The target is a PadR family transcriptional regulator from a Candidatus Bathyarchaeota archaeon.

Target sequence: MDLLILVEISRTPLISGYDIIVAFQRKFNLFISPGTVYSTLYRLERDGLIRGEERKRKRVYILTSKGEEFVRRISILQENFNFILSKILVKAR

Starting nanobody, numbered sequentially along its chain: QVQLVETGGGLVQPGGSLRLSCTASGFSISGAASTWYRQAPGKQRELVAVILGLSGVTNYTDSVRGRFTISRDNTKNMVYLQMNSLKPEDTAVYYCNVEGADSWGQGTQVTVSS

Folding the sequences together gives this model.
């Protein structure tokens, strides 16, 4: 859950929690409860990965440098894993 | 000492353009998210534009989208806000903020009046 929300915020800075819920349904056909999304946003902000701001009637978010670095590190780890997996699959042929 | 200094404000006619600059000293803006805010008299400070520190992805509040452009120059340690097609509603004091800076500068006054 954390990574999906962080990636969505990275692509659309100033996104609200409601917009994240709509984006997950629209892009991935995922129905995530609002409570799960908002509790995750609260924890990510507490941990310093995102920063929220009040904007009239809603709270909007951006990634901090810590949040951007976290997303980048996970992407690097996934690339390394995919590289290792591809070598294993090639050997199995 | 971390400091942020906004410049480039002024009086301009509706439809005019201004370019705001934010000079950071005492730290590097590289890798840090940068944000422009504005505050009109009697109103709350509102976010105008953001640029993410690593990716450089930008976004804007709806009222300025398509008219304003945030950018930065890491080598000059500066953040910019290009403001085109200015409207009287854009009249405000404009402030920059950079992630890791704990203080606000004095801001720069933008006045759009016929």
């Amino acid at each position: 859950m954390d990574l999906l929300i962080l990636v969505e915020i990275s692509r659309t800075p100033l996104i609200s929690g409601y917009d994240i819920i709509v984006a997950f349904q629209r892009k991935f056909n995922l129905f995530i409860s609002p409570g799960t999304v908002y509790s995750t946003l609260y924890r990510l902000e507490r941990d310093g990965l995102i920063r929220g701001e009040e904007r009239k009637r809603k709270r909007v978010y951006i990634l901090t440098s810590k949040g951007e670095e976290f997303v980048r590190r996970i992407s690097i780890l996934q690339e390394n894993f995919n590289f290792i997996l591809s070598k294993i699959l090639v050997k199995a042929r | 000492q971390v400091q942020l200094v906004e410049t480039g404000g002024g009086l301009v006619q509706p439809g005019g353009s201004l370019r705001l600059s934010c000079t950071a000293s005492g730290f590097s803006i590289s890798g840090a998210a940068s944000t422009w805010y504005r505050q009109a008299p009697g109103k709350q400070r509102e976010l105008v534009a953001v640029i993410l520190g690593l990716s450089g992805v930008t976004n804007y509040t709806d009222s300025v989208r398509g008219r304003f452009t945030i950018s930065r120059d890491n080598t000059k340690n500066m953040v910019y806000l290009q403001m085109n097609s200015l409207k009287p509603e854009d009249t405000a004091v404009y402030y920059c903020n950079v992630e890791g800076a704990d203080s606000w500068g004095q801001g720069t006054q933008v006045t759009v009046s016929s």

All structures and binding effects here are computational predictions, not experimental observations.

## Mutant 1: T35D, G53R

In the starting template, Thr35 (CDR1) hydrogen-bonds to target Arg51, and the backbone of Gly53 (CDR2) to target Glu68. Mutating both greatly diminishes predicted binding. No reliable pose emerges, although the new charges look complementary to those partners. Either mutation could be responsible.

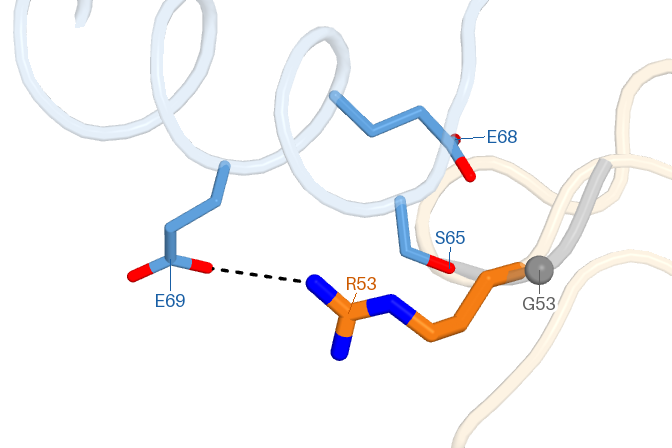
G53R near target Ser65, Glu68 and Glu69, with the old residue gray, the new orange and the target blue. Only one of the repeated predictions is pictured each time, with dashes for its possible hydrogen bonds; a bond that most other predictions lack is treated as absent in the text.

## Mutant 2: L52R

Leu52 in CDR2 rests against target Ser10, Pro13 and Glu68. Introducing L52R sharply lowers predicted affinity, leaving no convincing complex. Despite the nearby glutamate, this site probably needs nonpolar packing and cannot bury a charge.

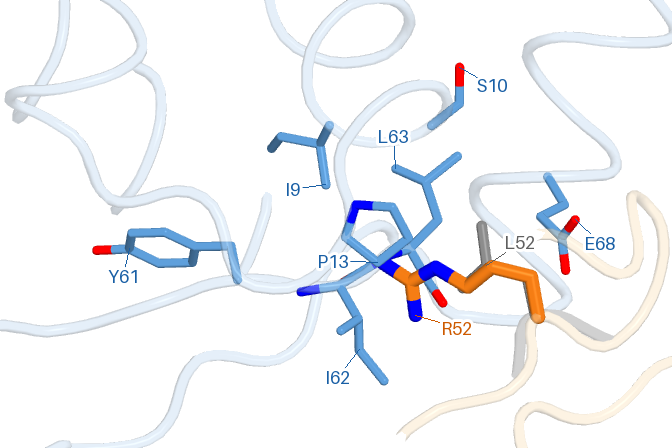
L52R, laid onto the template's pose, near target Ser10, Pro13 and Glu68.

## Mutant 3: L52K, E99T

This mutant alters Leu52 along with Glu99 (CDR3), which lies against target Thr64 and hydrogen-bonds to Ser65 through that residue's side chain and backbone. It is a much weaker predicted binder, without a dependable pose. Lysine may share arginine's problem, and threonine may be too short to reach Ser65.

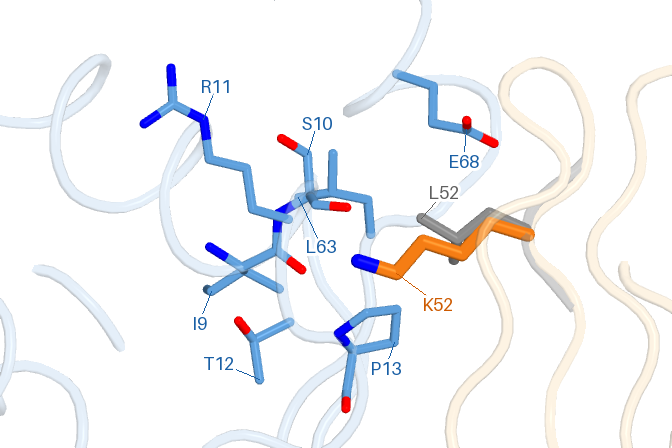
L52K, overlaid on the template's pose, near target Ser10, Pro13 and Glu68.

## Mutant 4: L52Y, S55A, V57S

Besides Leu52, these CDR2 mutations replace Ser55, which hydrogen-bonds to target Glu68 by backbone and side chain, and Val57, which covers target Pro13. Predicted binding deteriorates severely, and the placement becomes uncertain. Tyrosine's bulk, the missing serine hydroxyl and poorer cover for Pro13 could each contribute.

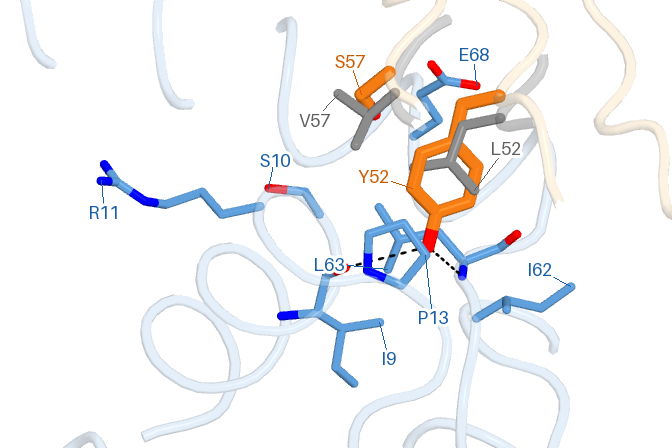
L52Y and V57S near target Ser10, Pro13, Ile62 and Glu68.

## Mutant 5: G31T, V57A

Gly31 in CDR1 only grazes target Ser65, while Val57 sits on target Pro13. Predicted binding is diminished by this pair, and no trustworthy pose is found. Threonine may restrict the loop, or alanine may offer Pro13 too little surface.

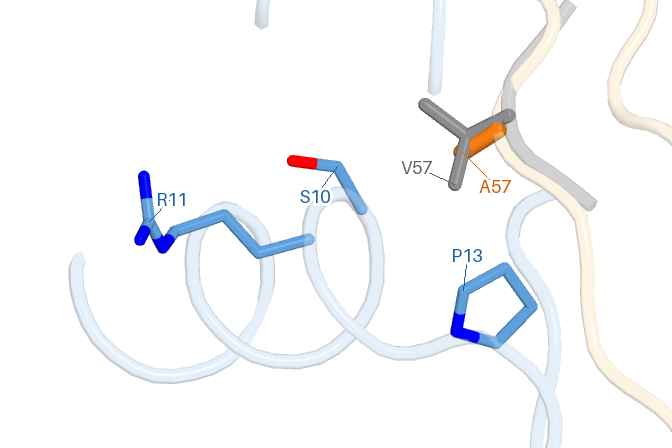
V57A near target Ser10, Arg11 and Pro13.

## Mutant 6: A33P

Ala33 in CDR1 makes only glancing contact with target Ile62 and Leu63. Introducing A33P raises predicted affinity, and this mutant becomes the template. Pro33 packs against target Ile62, Thr64 and Ser65. Its ring probably fills space that alanine leaves open, and may also stiffen the loop.

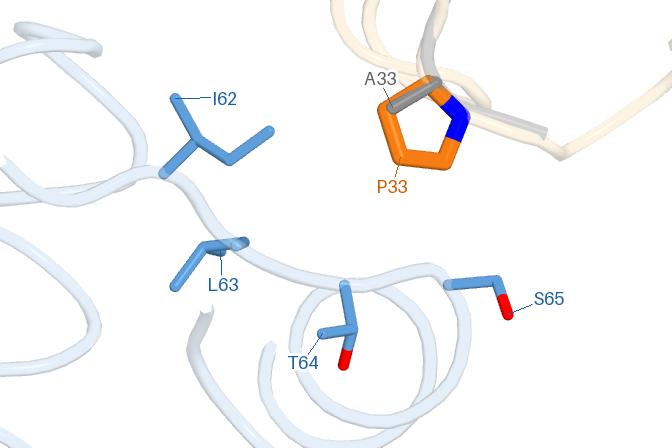
A33P beside target Ile62, Leu63, Thr64 and Ser65.

## Mutant 7: A32K, P33A, V57I

Ala32 (CDR1) has no persistent target contact, Pro33 has the packing just described, and Val57 meets target Pro13. The triple mutant is predicted to bind more weakly than the template. Lys32 stays clear of the target and Ile57 still meets Pro13, but Ala33 is back to brushing Ile62 and Leu63. Losing the proline is the likeliest cause, though it is not isolated here.

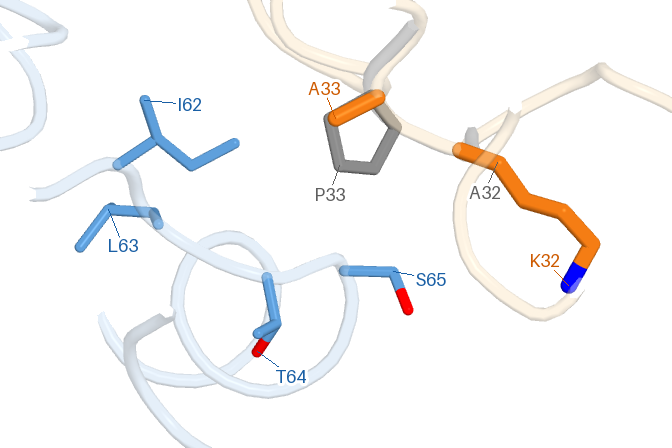
P33A and A32K with target Ile62, Leu63, Thr64 and Ser65.

## Mutant 8: V50M, E99N

Val50 in CDR2 nestles against target Leu14 and Ile62, and Glu99 holds target Ser65. With both replaced, predicted binding deteriorates greatly and no pose is credible. Methionine may overfill the nonpolar patch, while asparagine lacks glutamate's reach and charge.

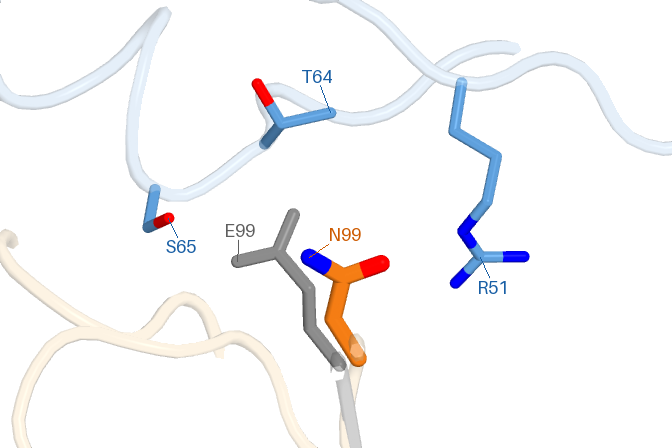
E99N, superimposed on the template's pose, near target Arg51, Thr64 and Ser65.

## Mutant 9: S34A, L52M, D102S

Ser34 (CDR1) and Asp102 (CDR3) make no lasting target contact, while Leu52 meets target Ser10, Pro13 and Glu68. Together the mutations enhance predicted binding, and all three enter the template.

Met52 keeps Pro13 and Glu68 and trades Ser10 for Ile62 and Leu63. Ala34 and Ser102 remain off the interface. Binder Tyr37 loses its hydrogen bond to target Arg51, and binder Asn59 its packing on target Leu14. A flexible, uncharged methionine reaching more nonpolar surface could explain the gain, but the other two mutations may contribute.

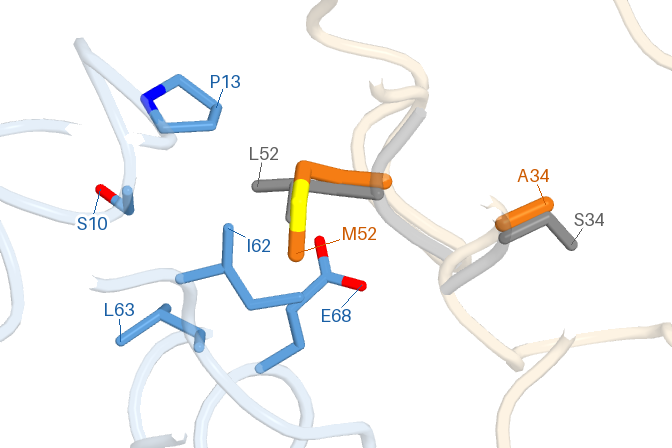
L52M and S34A with target Ser10, Pro13, Ile62, Leu63 and Glu68.

## Mutant 10: G31S, L54F, V57A

Gly31 skims target Ser65 and Glu68, and Val57 covers Pro13. Leu54 (CDR2) lies on the target helix at Glu68 and Glu69, with a backbone hydrogen bond to Glu68. These mutations lower predicted affinity considerably.

Ser31 and Ala57 retain the old contacts, Phe54 adds target Arg72, and binder Val50 gains Pro13. However, binder Ser55 loses its side-chain hydrogen bond to Glu68, which may matter more than the added packing.

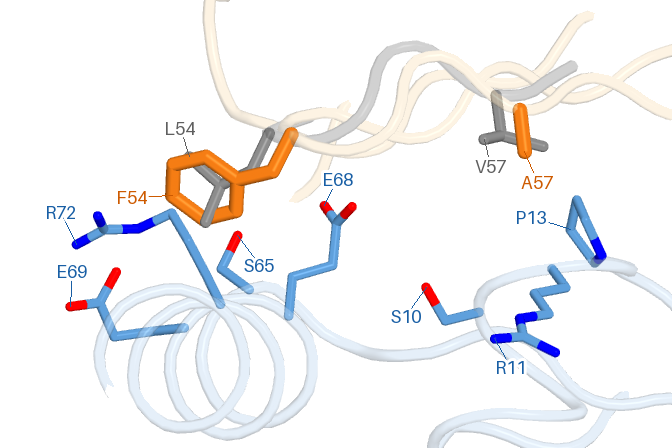
L54F and V57A near target Pro13, Glu68, Glu69 and Arg72.

## Mutant 11: P33F, E99A

Pro33 and Glu99 both press on the target around Thr64 and Ser65. This double mutant is a far weaker predicted binder, with no reliable placement. Phenylalanine may be too large for proline's niche, and alanine cannot make glutamate's side-chain hydrogen bonds.

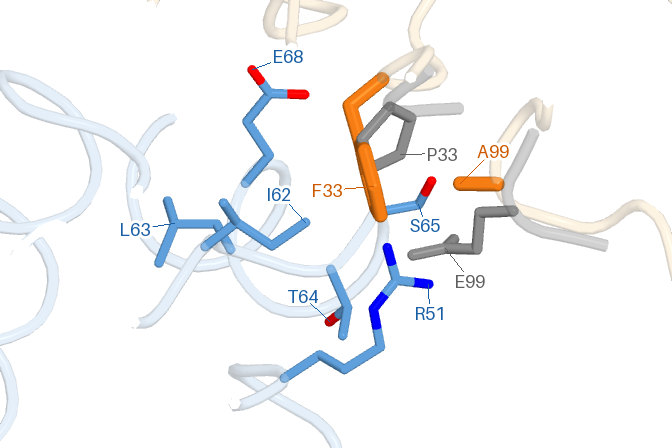
P33F and E99A near target Arg51, Ile62, Thr64 and Ser65.

## Mutant 12: A32K, G56L

Neither Ala32 nor Gly56 (CDR2) consistently touches the target. For this mutant, predicted binding improves, so both mutations are carried forward. Lys32 and Leu56 make no steady contact either, leaving the gain unexplained by the interface. Lys32 is evidently tolerated, which strengthens the suspicion about P33A in mutant 7.

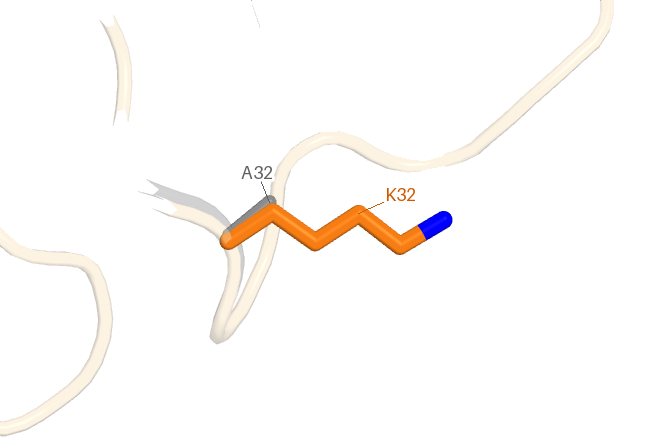
A32K, with no target residue close enough to be drawn.

## Mutant 13: G31A, V50P, L54D

Gly31 lies at the interface's edge, Val50 on target Leu14 and Ile62, and Leu54 on target Glu68 and Glu69. Predicted binding is greatly diminished, and no convincing pose remains. Proline may distort the binder's strand, and aspartate would bring a negative charge up against two glutamates.

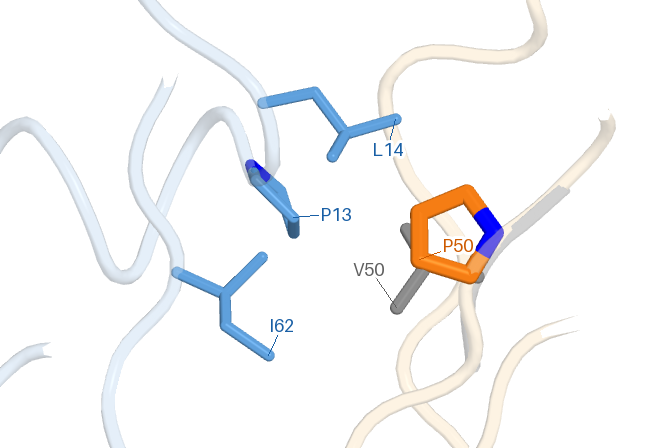
V50P, laid onto the template's pose, near target Pro13, Leu14 and Ile62.

## Mutant 14: L54N, N59L

Leu54 leans on the target helix, while Asn59 (CDR2) packs against target Pro13 and hydrogen-bonds to its backbone. Introducing both mutations sharply lowers predicted affinity and leaves the pose unresolved. Position 54 gives up nonpolar surface and position 59 its hydrogen-bonding amide, and either loss could matter.

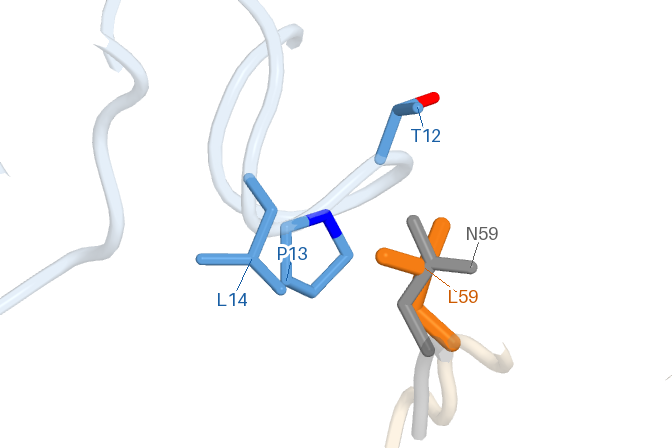
N59L beside target Thr12, Pro13 and Leu14.

## Mutant 15: M52K

Met52 sits among target Pro13, Ile62, Leu63 and Glu68. The M52K mutant is predicted to be much the weaker binder and has no dependable pose. Lysine resembles methionine in length and flexibility, so this single mutation points to charge as the problem, in agreement with L52R.

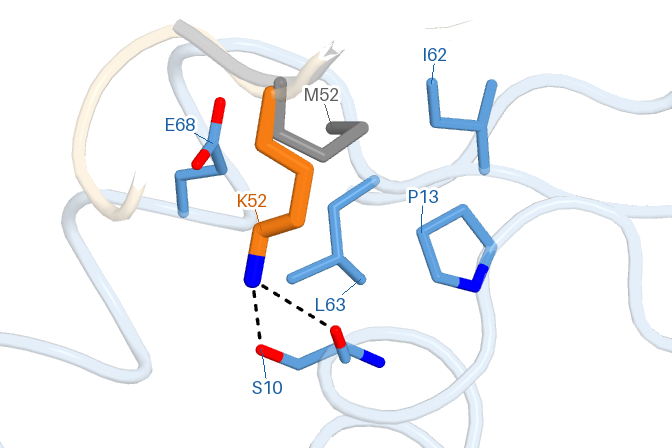
M52K among target Ser10, Pro13, Ile62, Leu63 and Glu68.

## Mutant 16: G53A, S55I

Gly53 and Ser55 both hydrogen-bond to target Glu68. For this mutant, predicted binding deteriorates steeply. Ala53 keeps its backbone bond, but Ile55 loses both of serine's and hardly reaches Glu68. Binder Pro33 also shifts from target Ile62 toward Thr64. As in mutant 10, a loosened hold on Glu68 is a plausible cause.

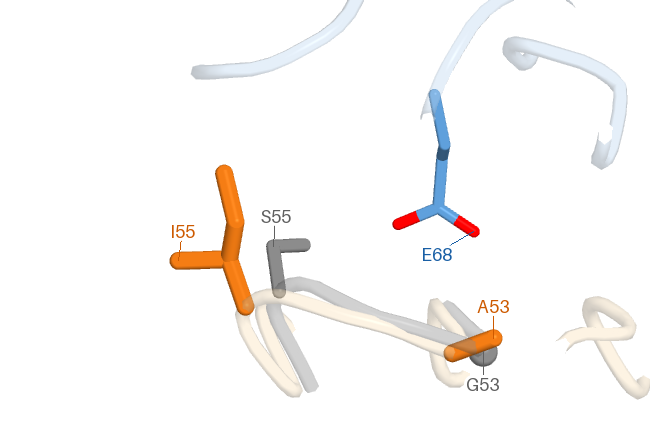
S55I and G53A beside target Glu68.

## Mutant 17: G31Y, L54Y, N59F

Aromatic rings replace Gly31, near target Ser65 and Glu68; Leu54, on Glu68 and Glu69; and Asn59, bonded to Pro13. Predicted binding is diminished.

Tyr31 only brushes Ser65, while Tyr54 keeps leucine's contacts and adds target Arg72. Phe59 abandons Pro13 for target Leu14 and Arg55. Binder Thr61 gains a hydrogen bond to Arg55, but binder Val50 loses Ile62. The new contacts apparently do not repay those lost at Pro13 and Ile62.

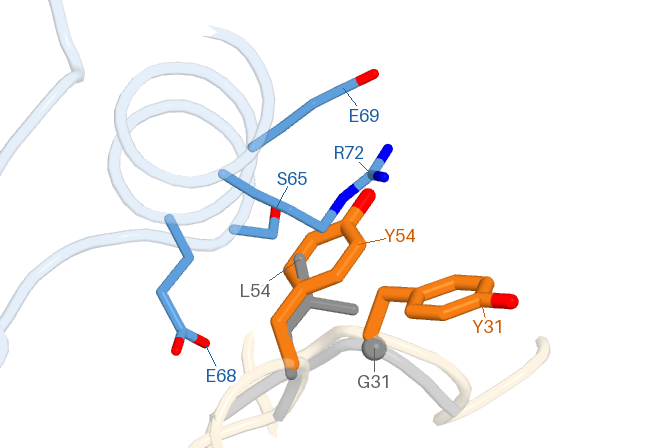
L54Y and G31Y near target Ser65, Glu68, Glu69 and Arg72.

## Mutant 18: T35Y

In the current template, Thr35 only lightly touches target Arg51. Introducing T35Y lowers predicted affinity. Tyr35 hydrogen-bonds to Arg51 and packs against it and Ile62, but binder Pro33 loses its own contact with Ile62. The large ring probably displaces a better-fitting neighbor.

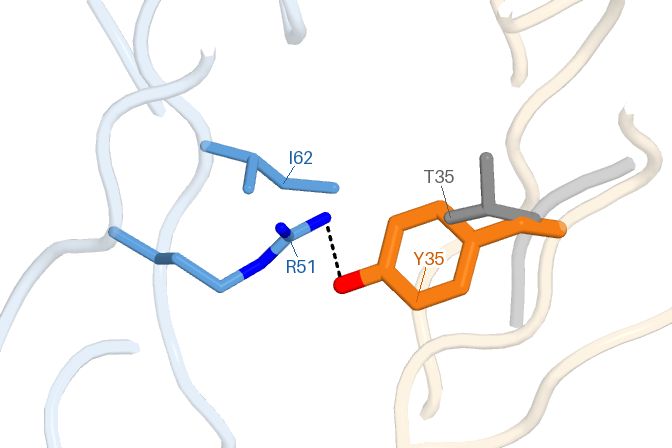
T35Y beside target Arg51 and Ile62.

## What the target asks of a binder

The best design is mutant 12, which carries A32K, A33P, S34A, L52M, G56L and D102S. It has a confidently modelled interface and is predicted to bind far better than the starting nanobody.

Final sequence: QVQLVETGGGLVQPGGSLRLSCTASGFSISGKPATWYRQAPGKQRELVAVIMGLSLVTNYTDSVRGRFTISRDNTKNMVYLQMNSLKPEDTAVYYCNVEGASSWGQGTQVTVSS

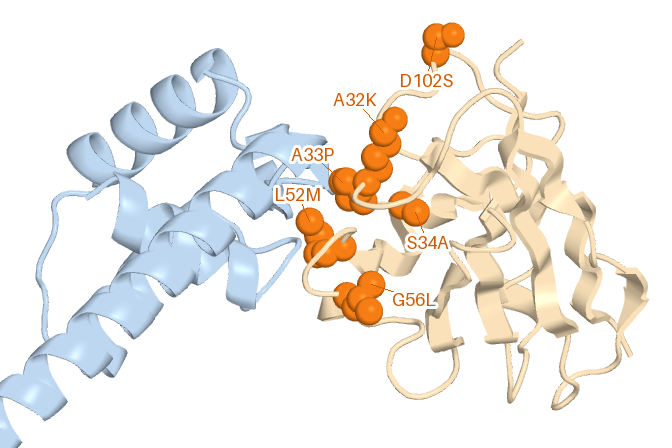
The final complex, with the target pale blue, the binder pale orange and side chains that differ from the start as orange spheres.

The predictions favor modestly sized nonpolar side chains over target Pro13, Leu14, Ile62 and Leu63. Binder Pro33, Leu47, Val50, Met52 and Val57 provide this cover, with proline at 33 the one gain traced to a single mutation. Position 52 suits leucine or methionine.

Hydrogen bonds surround that patch. The backbones of binder Gly53, Leu54 and Ser55, together with the Ser55 hydroxyl, hold target Glu68. Binder Asn59 bonds to target Pro13, Glu99 to target Ser65, and framework Tyr37 to target Glu53. The predictions favor keeping this arrangement, although its residues were changed only in combination with others.

They disfavor a positive charge at 52, tyrosine at 35, and combinations that remove these hydrogen bonds or put aromatic or polar residues at 54. Extra contacts are a poor guide when they come at the cost of existing packing on Ile62 or bonds to Glu68 and Pro13.